Engineer: One feature stands out on this target: an arginine, on a helix, that sits among acidic neighbors and close to a greasy patch. What are we working with?

Analyst: The target is a DUF1330 domain-containing protein from a Flavobacteriales bacterium, and the binder is a nanobody of 120 residues. Poses, contacts and outcomes alike come from structure prediction, and no experiment has confirmed any of them.

Engineer: Here are the sequences, each numbered sequentially along its chain rather than by an antibody scheme.
Target: MKAFGIFDVLSIHDEEGMARYREQVVPVVERFGGRYVAVGGPLEPVEGAERPTFPVIIEFPDMDCARAWYGSAEYAELKDLRHRSAHTQAYFLQAII
Starting nanobody, the first reference: QVQLVESGGGLVQPGGSLRLSCAASGFKLRDYLSSWVRQAPGEGFEWVSSIWGGLVMNDGDSAKGRFTTSRDDAKNTLYLQMSNLQPEDTGVYYCATQGPGRGGRAEISWGQGTQVTVSS

Modelled complex:
Amino acid sequence: MKAFGIFDVLSIHDEEGMARYREQVVPVVERFGGRYVAVGGPLEPVEGAERPTFPVIIEFPDMDCARAWYGSAEYAELKDLRHRSAHTQAYFLQAII
Amino acid sequence: QVQLVESGGGLVQPGGSLRLSCAASGFKLRDYLSSWVRQAPGEGFEWVSSIWGGLVMNDGDSAKGRFTTSRDDAKNTLYLQMSNLQPEDTGVYYCATQGPGRGGRAEISWGQGTQVTVSS
Repeated sequence: MKAFGIFDVLSIHDEEGMARYREQVVPVVERFGGRYVAVGGPLEPVEGAERPTFPVIIEFPDMDCARAWYGSAEYAELKDLRHRSAHTQAYFLQAII
Repeated sequence: QVQLVESGGGLVQPGGSLRLSCAASGFKLRDYLSSWVRQAPGEGFEWVSSIWGGLVMNDGDSAKGRFTTSRDDAKNTLYLQMSNLQPEDTGVYYCATQGPGRGGRAEISWGQGTQVTVSS
């Protein structure tokens, strides 16, 4: 069953660090079977007071691929770079079908 | 000052080609999600393509295989290479940038647009 990485980039305090992250992260995500399916927008709020700031959605073949990516040595330095460069929130979501 | 300036639009016959440019000043395109968006007469906005870091995303519905998007970081310019243009490609083409942290929240900055007219 497919899995989704749901990220929201709330703010960036090191633009150069995030530029480096964005330049390098896509091949790493793809190596674990991930595929970007949404980045930013267009975003149309339809209800509720809380809204994502800059959502990013990555599709993986299954939850095991998503976990393998996030915990991989290949991602570890990029994950640290993102954490030092931006305030983000994230979770994995398993598809029901 | 932050600016996006599109150029390269014009009148072209069906089957023709155009290359649109969007020159950015006051910020680096590489720091943002950068997109081409078009609006046909009487229609809403249609996202054509986007670049985010090393990722190029194309709208597969409207322009399949005919448009190529690229970014030149040294020139701080976004390009749209359009080929085999058809009358339904007529419209105003905008570049747009989006990202968090610009003005506190994610904001979309728009250029003024460049007119593309595909007609006999």
Where does that arginine sit in the starting interface?

Analyst: It is target Arg22. Binder Asp31 in CDR1 forms a salt bridge with it, binder Gly54 in CDR2 pairs with it backbone to backbone, and binder Trp52 lies against it. Trp52 also reaches the greasy patch, which includes target Val39, Phe54 and Val56. CDR3 covers another side of Phe54.

Engineer: The first candidate carries arginine 30 to serine, in CDR1. What happens?

Analyst: It is predicted to weaken binding greatly, so the reference stays. In the reference, Arg30 forms a salt bridge with target Glu23, and its backbone hydrogen-bonds to target Arg22. The serine version has no reliably placed pose, so its new contacts can't be read. A likely reason is that serine carries no charge to pair with Glu23.

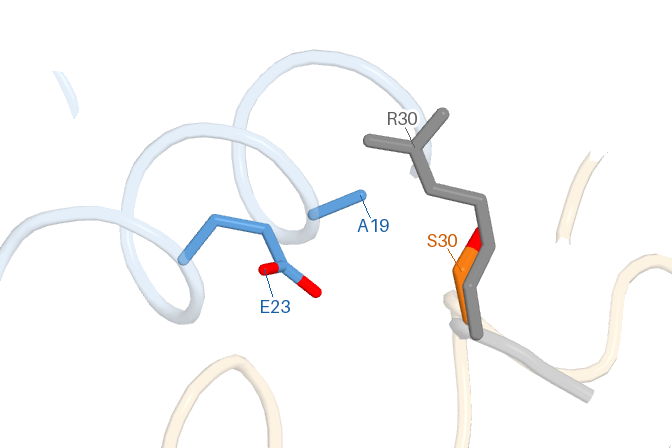
Arginine 30 to serine, with the old side chain in gray, the new one in orange and target residues Ala19 and Glu23 in blue. Dashes in these pictures mark polar contacts in a single prediction; the text follows the consensus of the predictions, so the two can differ.

Engineer: Now two mutations together: arginine 30 to glycine and glycine 53 to methionine, the second in CDR2.

Analyst: The modelled interaction gets much weaker, and the reference is unchanged. Glycine removes the same charged partner of target Glu23, which probably contributes. Gly53 only grazes target Arg22 and Glu23 beforehand, and with no trustworthy pose afterward, methionine's share of the loss can't be separated.

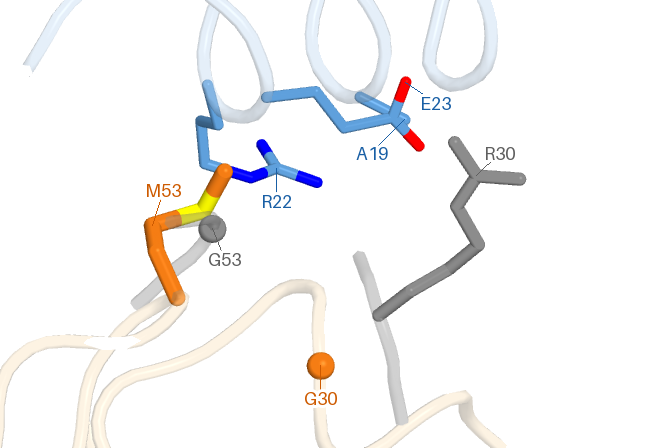
Arginine 30 to glycine and glycine 53 to methionine, near target Arg22 and Glu23.

Engineer: What about glycine 99 to isoleucine, in CDR3?

Analyst: It underperforms the reference in silico by a wide margin and is not carried forward. Gly99 makes only slight contact with target Phe54, so there is little to lose there. The model no longer settles on a pose, perhaps because a bulky side chain has no room at this spot.

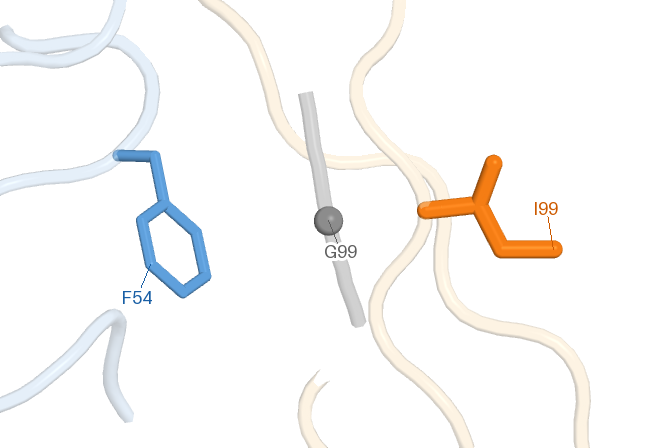
Glycine 99 to isoleucine, laid onto the earlier design's pose, with target Phe54.

Engineer: The next candidate pairs tryptophan 52 to proline, in CDR2, with alanine 106 to aspartate, in CDR3.

Analyst: The modelled interface deteriorates badly, and the reference holds. Trp52 touches target Arg22, Tyr36, Val39, Phe54 and Val56, while Ala106 rests on target Thr53. Proline is far smaller than tryptophan and could not cover that area, but the aspartate arrives with it, so the blame can't be divided.

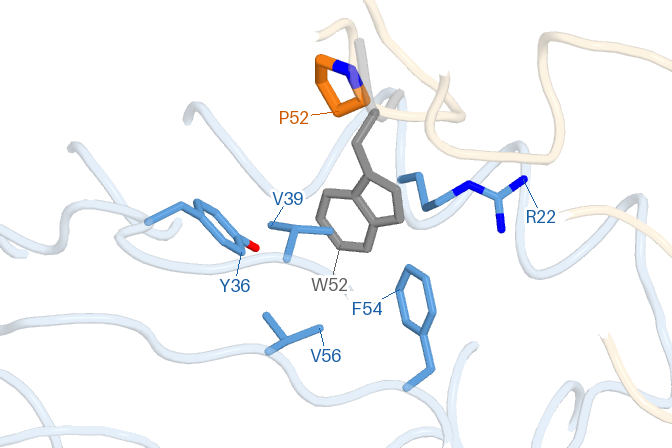
Tryptophan 52 to proline, laid onto the earlier design's pose, among target Arg22, Tyr36, Val39, Phe54 and Val56.

Engineer: Back in CDR1, consider aspartate 31 to lysine.

Analyst: Predicted binding drops sharply, so Asp31 remains in the reference. It has a mixed position: a salt bridge and a backbone hydrogen bond to target Arg22, but also a like charge near target Glu15. Lysine would ease the second problem while putting a positive charge near Arg22, which may be why the pose is lost.

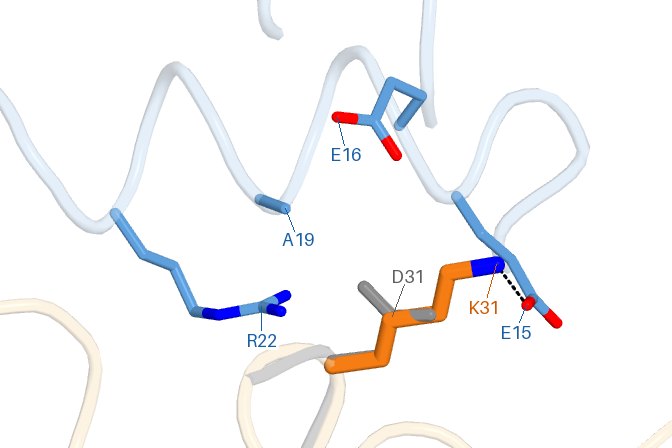
Aspartate 31 to lysine, near target Glu15, Glu16, Ala19 and Arg22.

Engineer: And methionine 57 to phenylalanine, at the CDR2 position that meets target Val39?

Analyst: This one is predicted to weaken binding by a large amount, and the reference stands. Both side chains are greasy, so polarity is no explanation. Phenylalanine is more rigid and may fit poorly, but without a dependable pose the contacts don't settle it.

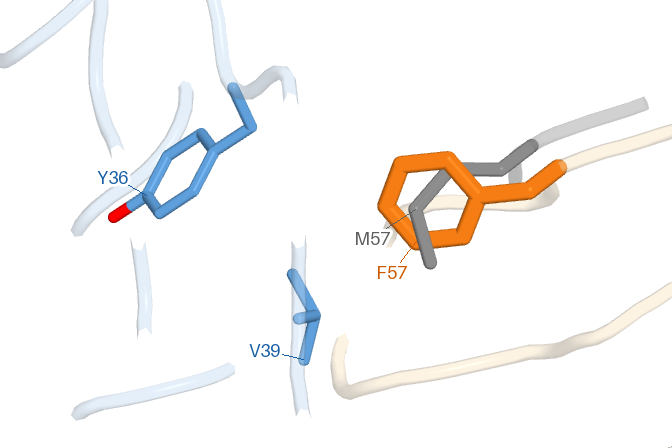
Methionine 57 to phenylalanine, beside target Tyr36 and Val39.

Engineer: Tryptophan 52 comes up again, this time alone: tryptophan 52 to serine.

Analyst: In silico it falls far short of the reference, which keeps its tryptophan. With no other mutation present, the loss belongs to this position. Serine is small and polar, so it presumably can't replace the broad aromatic surface lying across target Arg22, Tyr36, Val39, Phe54 and Val56. Again, no convincing pose emerges.

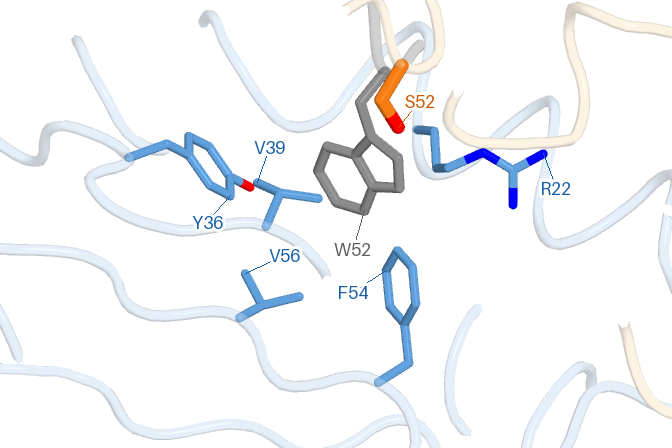
Tryptophan 52 to serine, laid onto the earlier design's pose, among target Arg22, Tyr36, Val39, Phe54 and Val56.

Engineer: Next is glycine 54 to glutamine, at the CDR2 residue that pairs with the backbone of target Arg22.

Analyst: The modelled interaction gets weaker, and Gly54 stays in the reference. Here the pose survives, so the exchange is visible. Glutamine's side chain gains a hydrogen bond to the backbone of target Glu23 and packs against that residue, but the backbone pairing with Arg22 disappears. The larger side chain may shift the loop enough to cost that pairing.

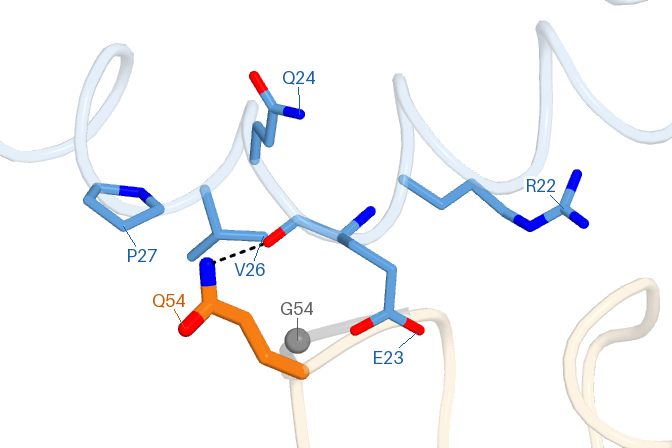
Glycine 54 to glutamine, near target Arg22, Glu23, Gln24, Val26 and Pro27.

Engineer: Another pair: glycine 53 to asparagine in CDR2 and proline 100 to leucine in CDR3.

Analyst: The modelled interface suffers a severe loss, so neither mutation is kept. Pro100 packs against target Val9, Ile12 and Phe54, whereas Gly53 hardly meets the target. Leucine is greasy too, so polarity doesn't explain the result. The pose is uncertain, and the two effects can't be told apart.

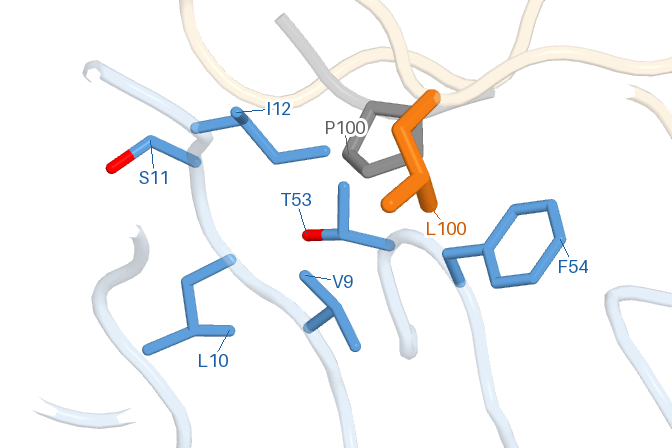
Proline 100 to leucine, near target Val9, Leu10, Ser11, Ile12, Thr53 and Phe54.

Engineer: What does aspartate 31 to serine do?

Analyst: It underperforms the reference in silico, though less drastically than lysine does here. Serine keeps the backbone hydrogen bond to target Arg22 and packs on target Glu15, but gives up the salt bridge with Arg22. Elsewhere, binder Tyr32 gains a hydrogen bond to Glu15 and binder Arg71 a salt bridge with target Glu23, while binder Gln98 loses its bond to the backbone of target Gly41. The lost charge pairing is a plausible cause. The reference still has Asp31.

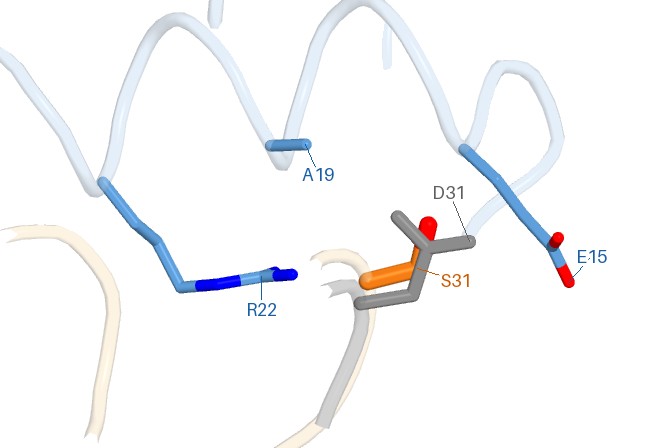
Aspartate 31 to serine, near target Glu15, Ala19 and Arg22.

Engineer: Same position, now aspartate 31 to histidine.

Analyst: This candidate is predicted to strengthen binding and becomes the new reference. Histidine also loses the salt bridge with target Arg22, but it packs on target Glu15, hydrogen-bonds to target Glu16 and keeps the backbone bond to Arg22. Its polar ring probably suits this acidic stretch better than aspartate's negative charge. Ala106 loses its packing on target Thr53.

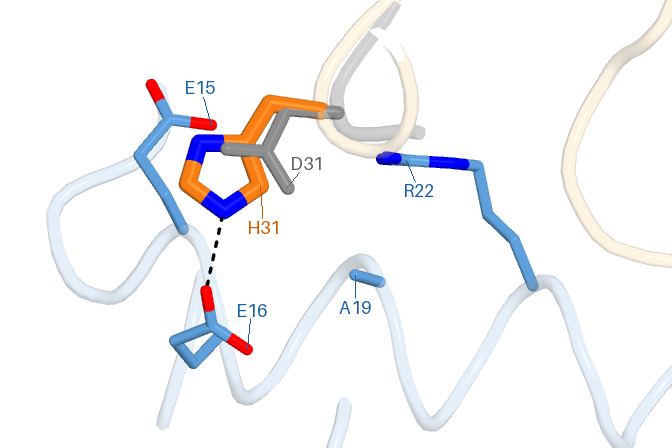
Aspartate 31 to histidine, near target Glu15, Glu16, Ala19 and Arg22.

Engineer: On that reference, the next candidate combines glycine 99 to methionine with alanine 106 to glycine, both in CDR3.

Analyst: The modelled interface deteriorates, and the His31 design remains the reference. Neither new residue holds a steady contact with the target. Away from them, binder Lys28 loses its salt bridge with target Glu16 and Trp52 loses its packing on target Phe54, although Tyr32 gains a hydrogen bond to target Glu15. Methionine's bulk may disturb the loop, but the two mutations can't be separated.

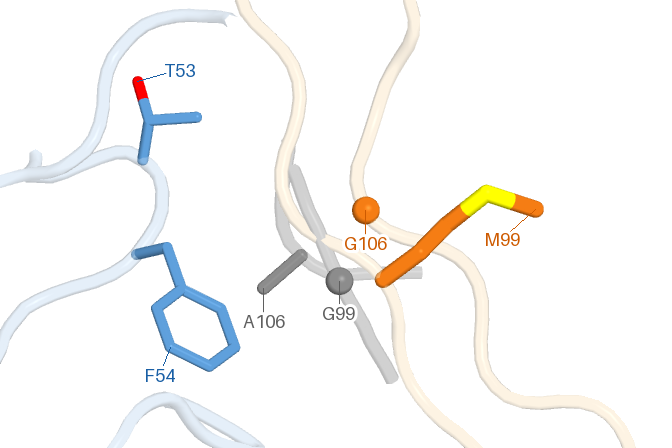
Glycine 99 to methionine and alanine 106 to glycine, near target Thr53 and Phe54.

Engineer: How about arginine 105 to tyrosine, also in CDR3?

Analyst: Predicted binding is essentially unchanged, so the reference stays as it is. Arg105 sits near target Arg51, a like charge. Tyrosine removes that repulsion but only brushes target Thr53, so it probably adds little in return.

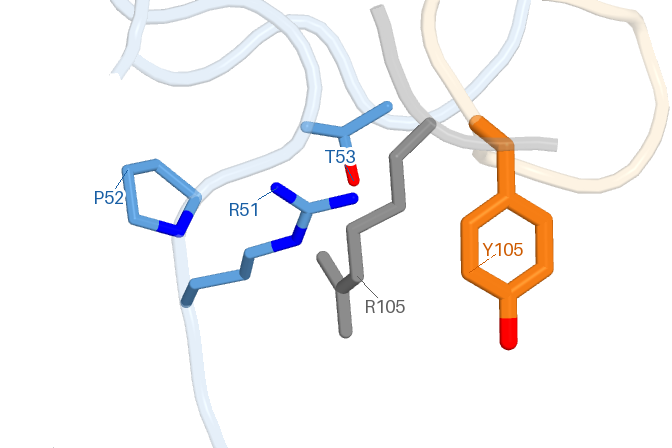
Arginine 105 to tyrosine, near target Arg51, Pro52 and Thr53.

Engineer: Then leucine 33 to lysine, in CDR1, together with glycine 53 to threonine, in CDR2.

Analyst: The pair is predicted to weaken binding and is set aside. Lys33 gains hydrogen bonds to the backbones of target Val39 and Gly41 and still packs on Phe54, but no longer on Val39. Thr53 packs on target Arg22 and Glu23, while neighboring Gly54 loses its backbone pairing with Arg22. A charged side chain in a greasy spot may be costly, though the threonine could matter as much.

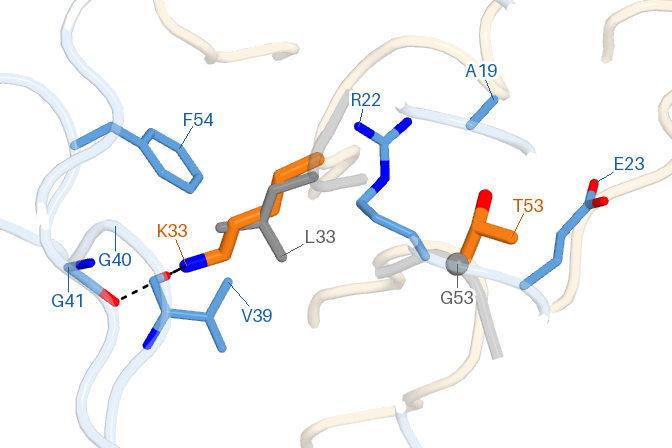
Leucine 33 to lysine and glycine 53 to threonine, near target Arg22, Glu23, Val39, Gly40, Gly41 and Phe54.

Engineer: A milder change at that position: leucine 33 to valine.

Analyst: The modelled interaction again gets weaker, and Leu33 stays. Valine still packs on target Val39 and Phe54, but Trp52 loses its own contact with Phe54. Valine is smaller, so it may fill the space less well and leave the tryptophan less supported.

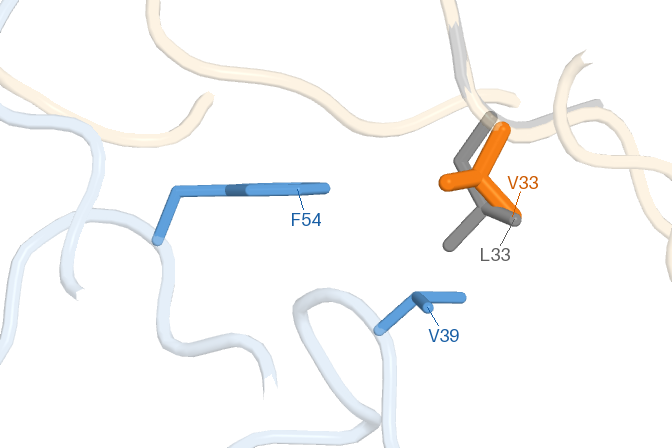
Leucine 33 to valine, near target Val39 and Phe54.

Engineer: Now alanine 106 to serine, in CDR3.

Analyst: It outperforms the reference in silico and replaces it. Alanine barely meets target Thr53, whereas serine's side chain hydrogen-bonds to the Thr53 backbone, a polar contact alanine can't make. His31 also gains a hydrogen bond to target Glu15, and Leu33 now packs on target Gly40.

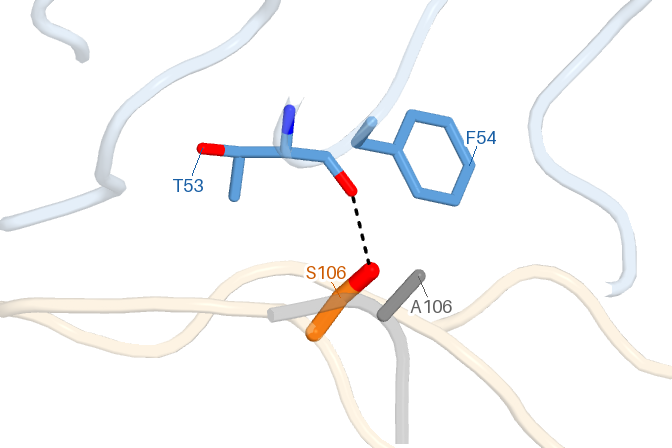
Alanine 106 to serine, near target Thr53 and Phe54.

Engineer: With Ser106 in place, the next candidate has glycine 99 to tyrosine and glycine 103 to leucine.

Analyst: Predicted binding declines, so the reference keeps both glycines. Tyr99 hydrogen-bonds to and packs on target Glu15, and Ser106 gains packing on Thr53. Leu103, like the glycine before it, has no steady contact. Meanwhile Trp52 loses target Phe54 and Val56, which may outweigh the gains, but the contacts don't show which mutation is responsible.

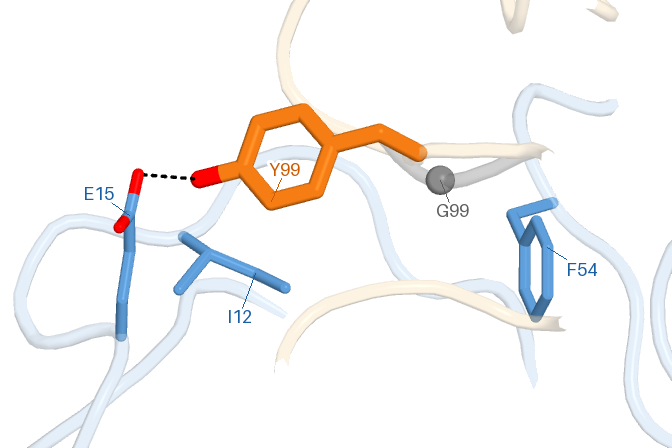
Glycine 99 to tyrosine, near target Ile12, Glu15 and Phe54.

Engineer: Another pair: glycine 54 to serine in CDR2 and arginine 105 to threonine in CDR3.

Analyst: The modelled interface improves, and this becomes the reference. Ser54 keeps the backbone pairing with target Arg22 while its side chain hydrogen-bonds to the backbone of Glu23 and packs there. Thr105 leaves the like charge of target Arg51 and lightly touches Thr53. Ser106 gains packing on Thr53, and Leu33 loses Gly40. Serine's small polar side chain is a likely contributor, but the shares remain unseparated.

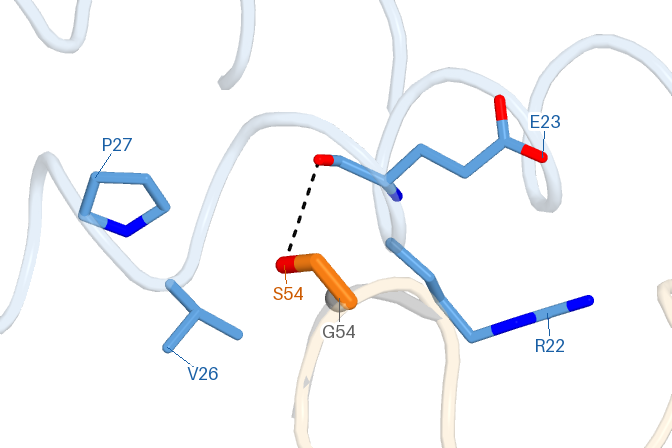
Glycine 54 to serine, near target Arg22, Glu23, Val26 and Pro27.

Engineer: And from there, serine 54 to asparagine?

Analyst: That is predicted to weaken binding, so Ser54 stays. Asparagine retains the hydrogen bond to the Glu23 backbone and the packing, but loses the backbone pairing with target Arg22, as glutamine does. Trp52 also loses Val56, Gln98 its packing on Gly41, and binder Ile108 its packing on target Pro42. Asparagine's extra size may be what disturbs the fit.

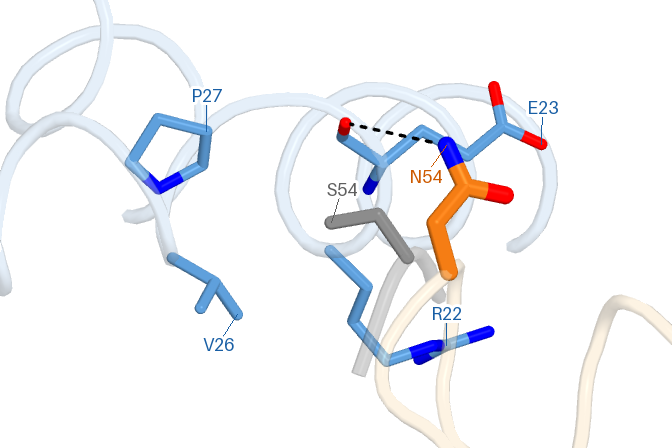
Serine 54 to asparagine, near target Arg22, Glu23, Val26 and Pro27.

Engineer: Which design ends up as the overall best?

Analyst: The one with His31, Ser54, Thr105 and Ser106. It has a confident predicted pose, and its predicted binding is much stronger than the starting design's.
Final nanobody: QVQLVESGGGLVQPGGSLRLSCAASGFKLRHYLSSWVRQAPGEGFEWVSSIWGSLVMNDGDSAKGRFTTSRDDAKNTLYLQMSNLQPEDTGVYYCATQGPGRGGTSEISWGQGTQVTVSS

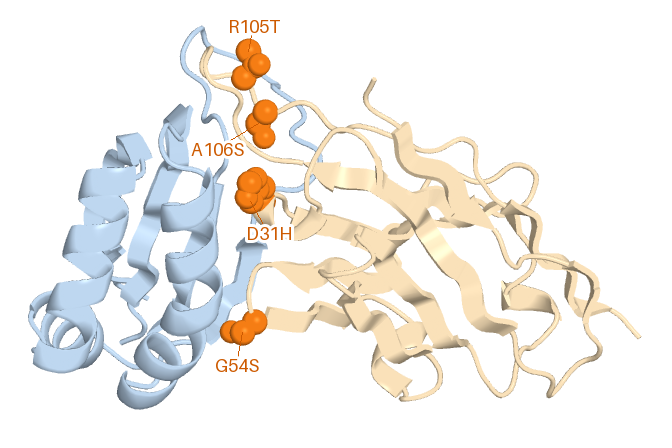
The whole final complex, with the target in pale blue, the binder in pale orange and the side chains that differ from the start as orange spheres.

Engineer: So what does this target want from a binder?

Analyst: The predictions favor a broad greasy center with polar and charged contacts around it. At position 52, they favor tryptophan across target Arg22, Tyr36, Val39, Phe54 and Val56; serine alone is enough to lose the pose. Leu33 supports that center, and even valine costs something. Met57 is better kept than changed to phenylalanine. Pro100 covers target Val9, Ile12 and Phe54, but its only replacement comes with a second mutation, so its importance is less certain.

Engineer: And around that center?

Analyst: Arg30 suits the acidic side, where the final design pairs it with target Glu16 and Glu23. Position 31 favors histidine over aspartate, serine or lysine, so charge alone is a poor guide there. Position 54 wants something small: serine adds contacts and keeps the backbone pairing with Arg22, while glutamine and asparagine lose it. At 106, a small side chain that can hydrogen-bond to the Thr53 backbone is favored. Position 105 looks tolerant, since tyrosine changes little and threonine appears only alongside Ser54.

Engineer: What should a designer avoid?

Analyst: Bulk at Gly99 is the clearest warning: isoleucine alone does great harm, and methionine and tyrosine also fare worse, though each has a companion mutation. Changes at Gly53 fare poorly too, but never on their own, so that caution is weaker. Above all, the predictions advise against trading the tryptophan's contacts or the Arg22 backbone pairing for one new hydrogen bond at the edge.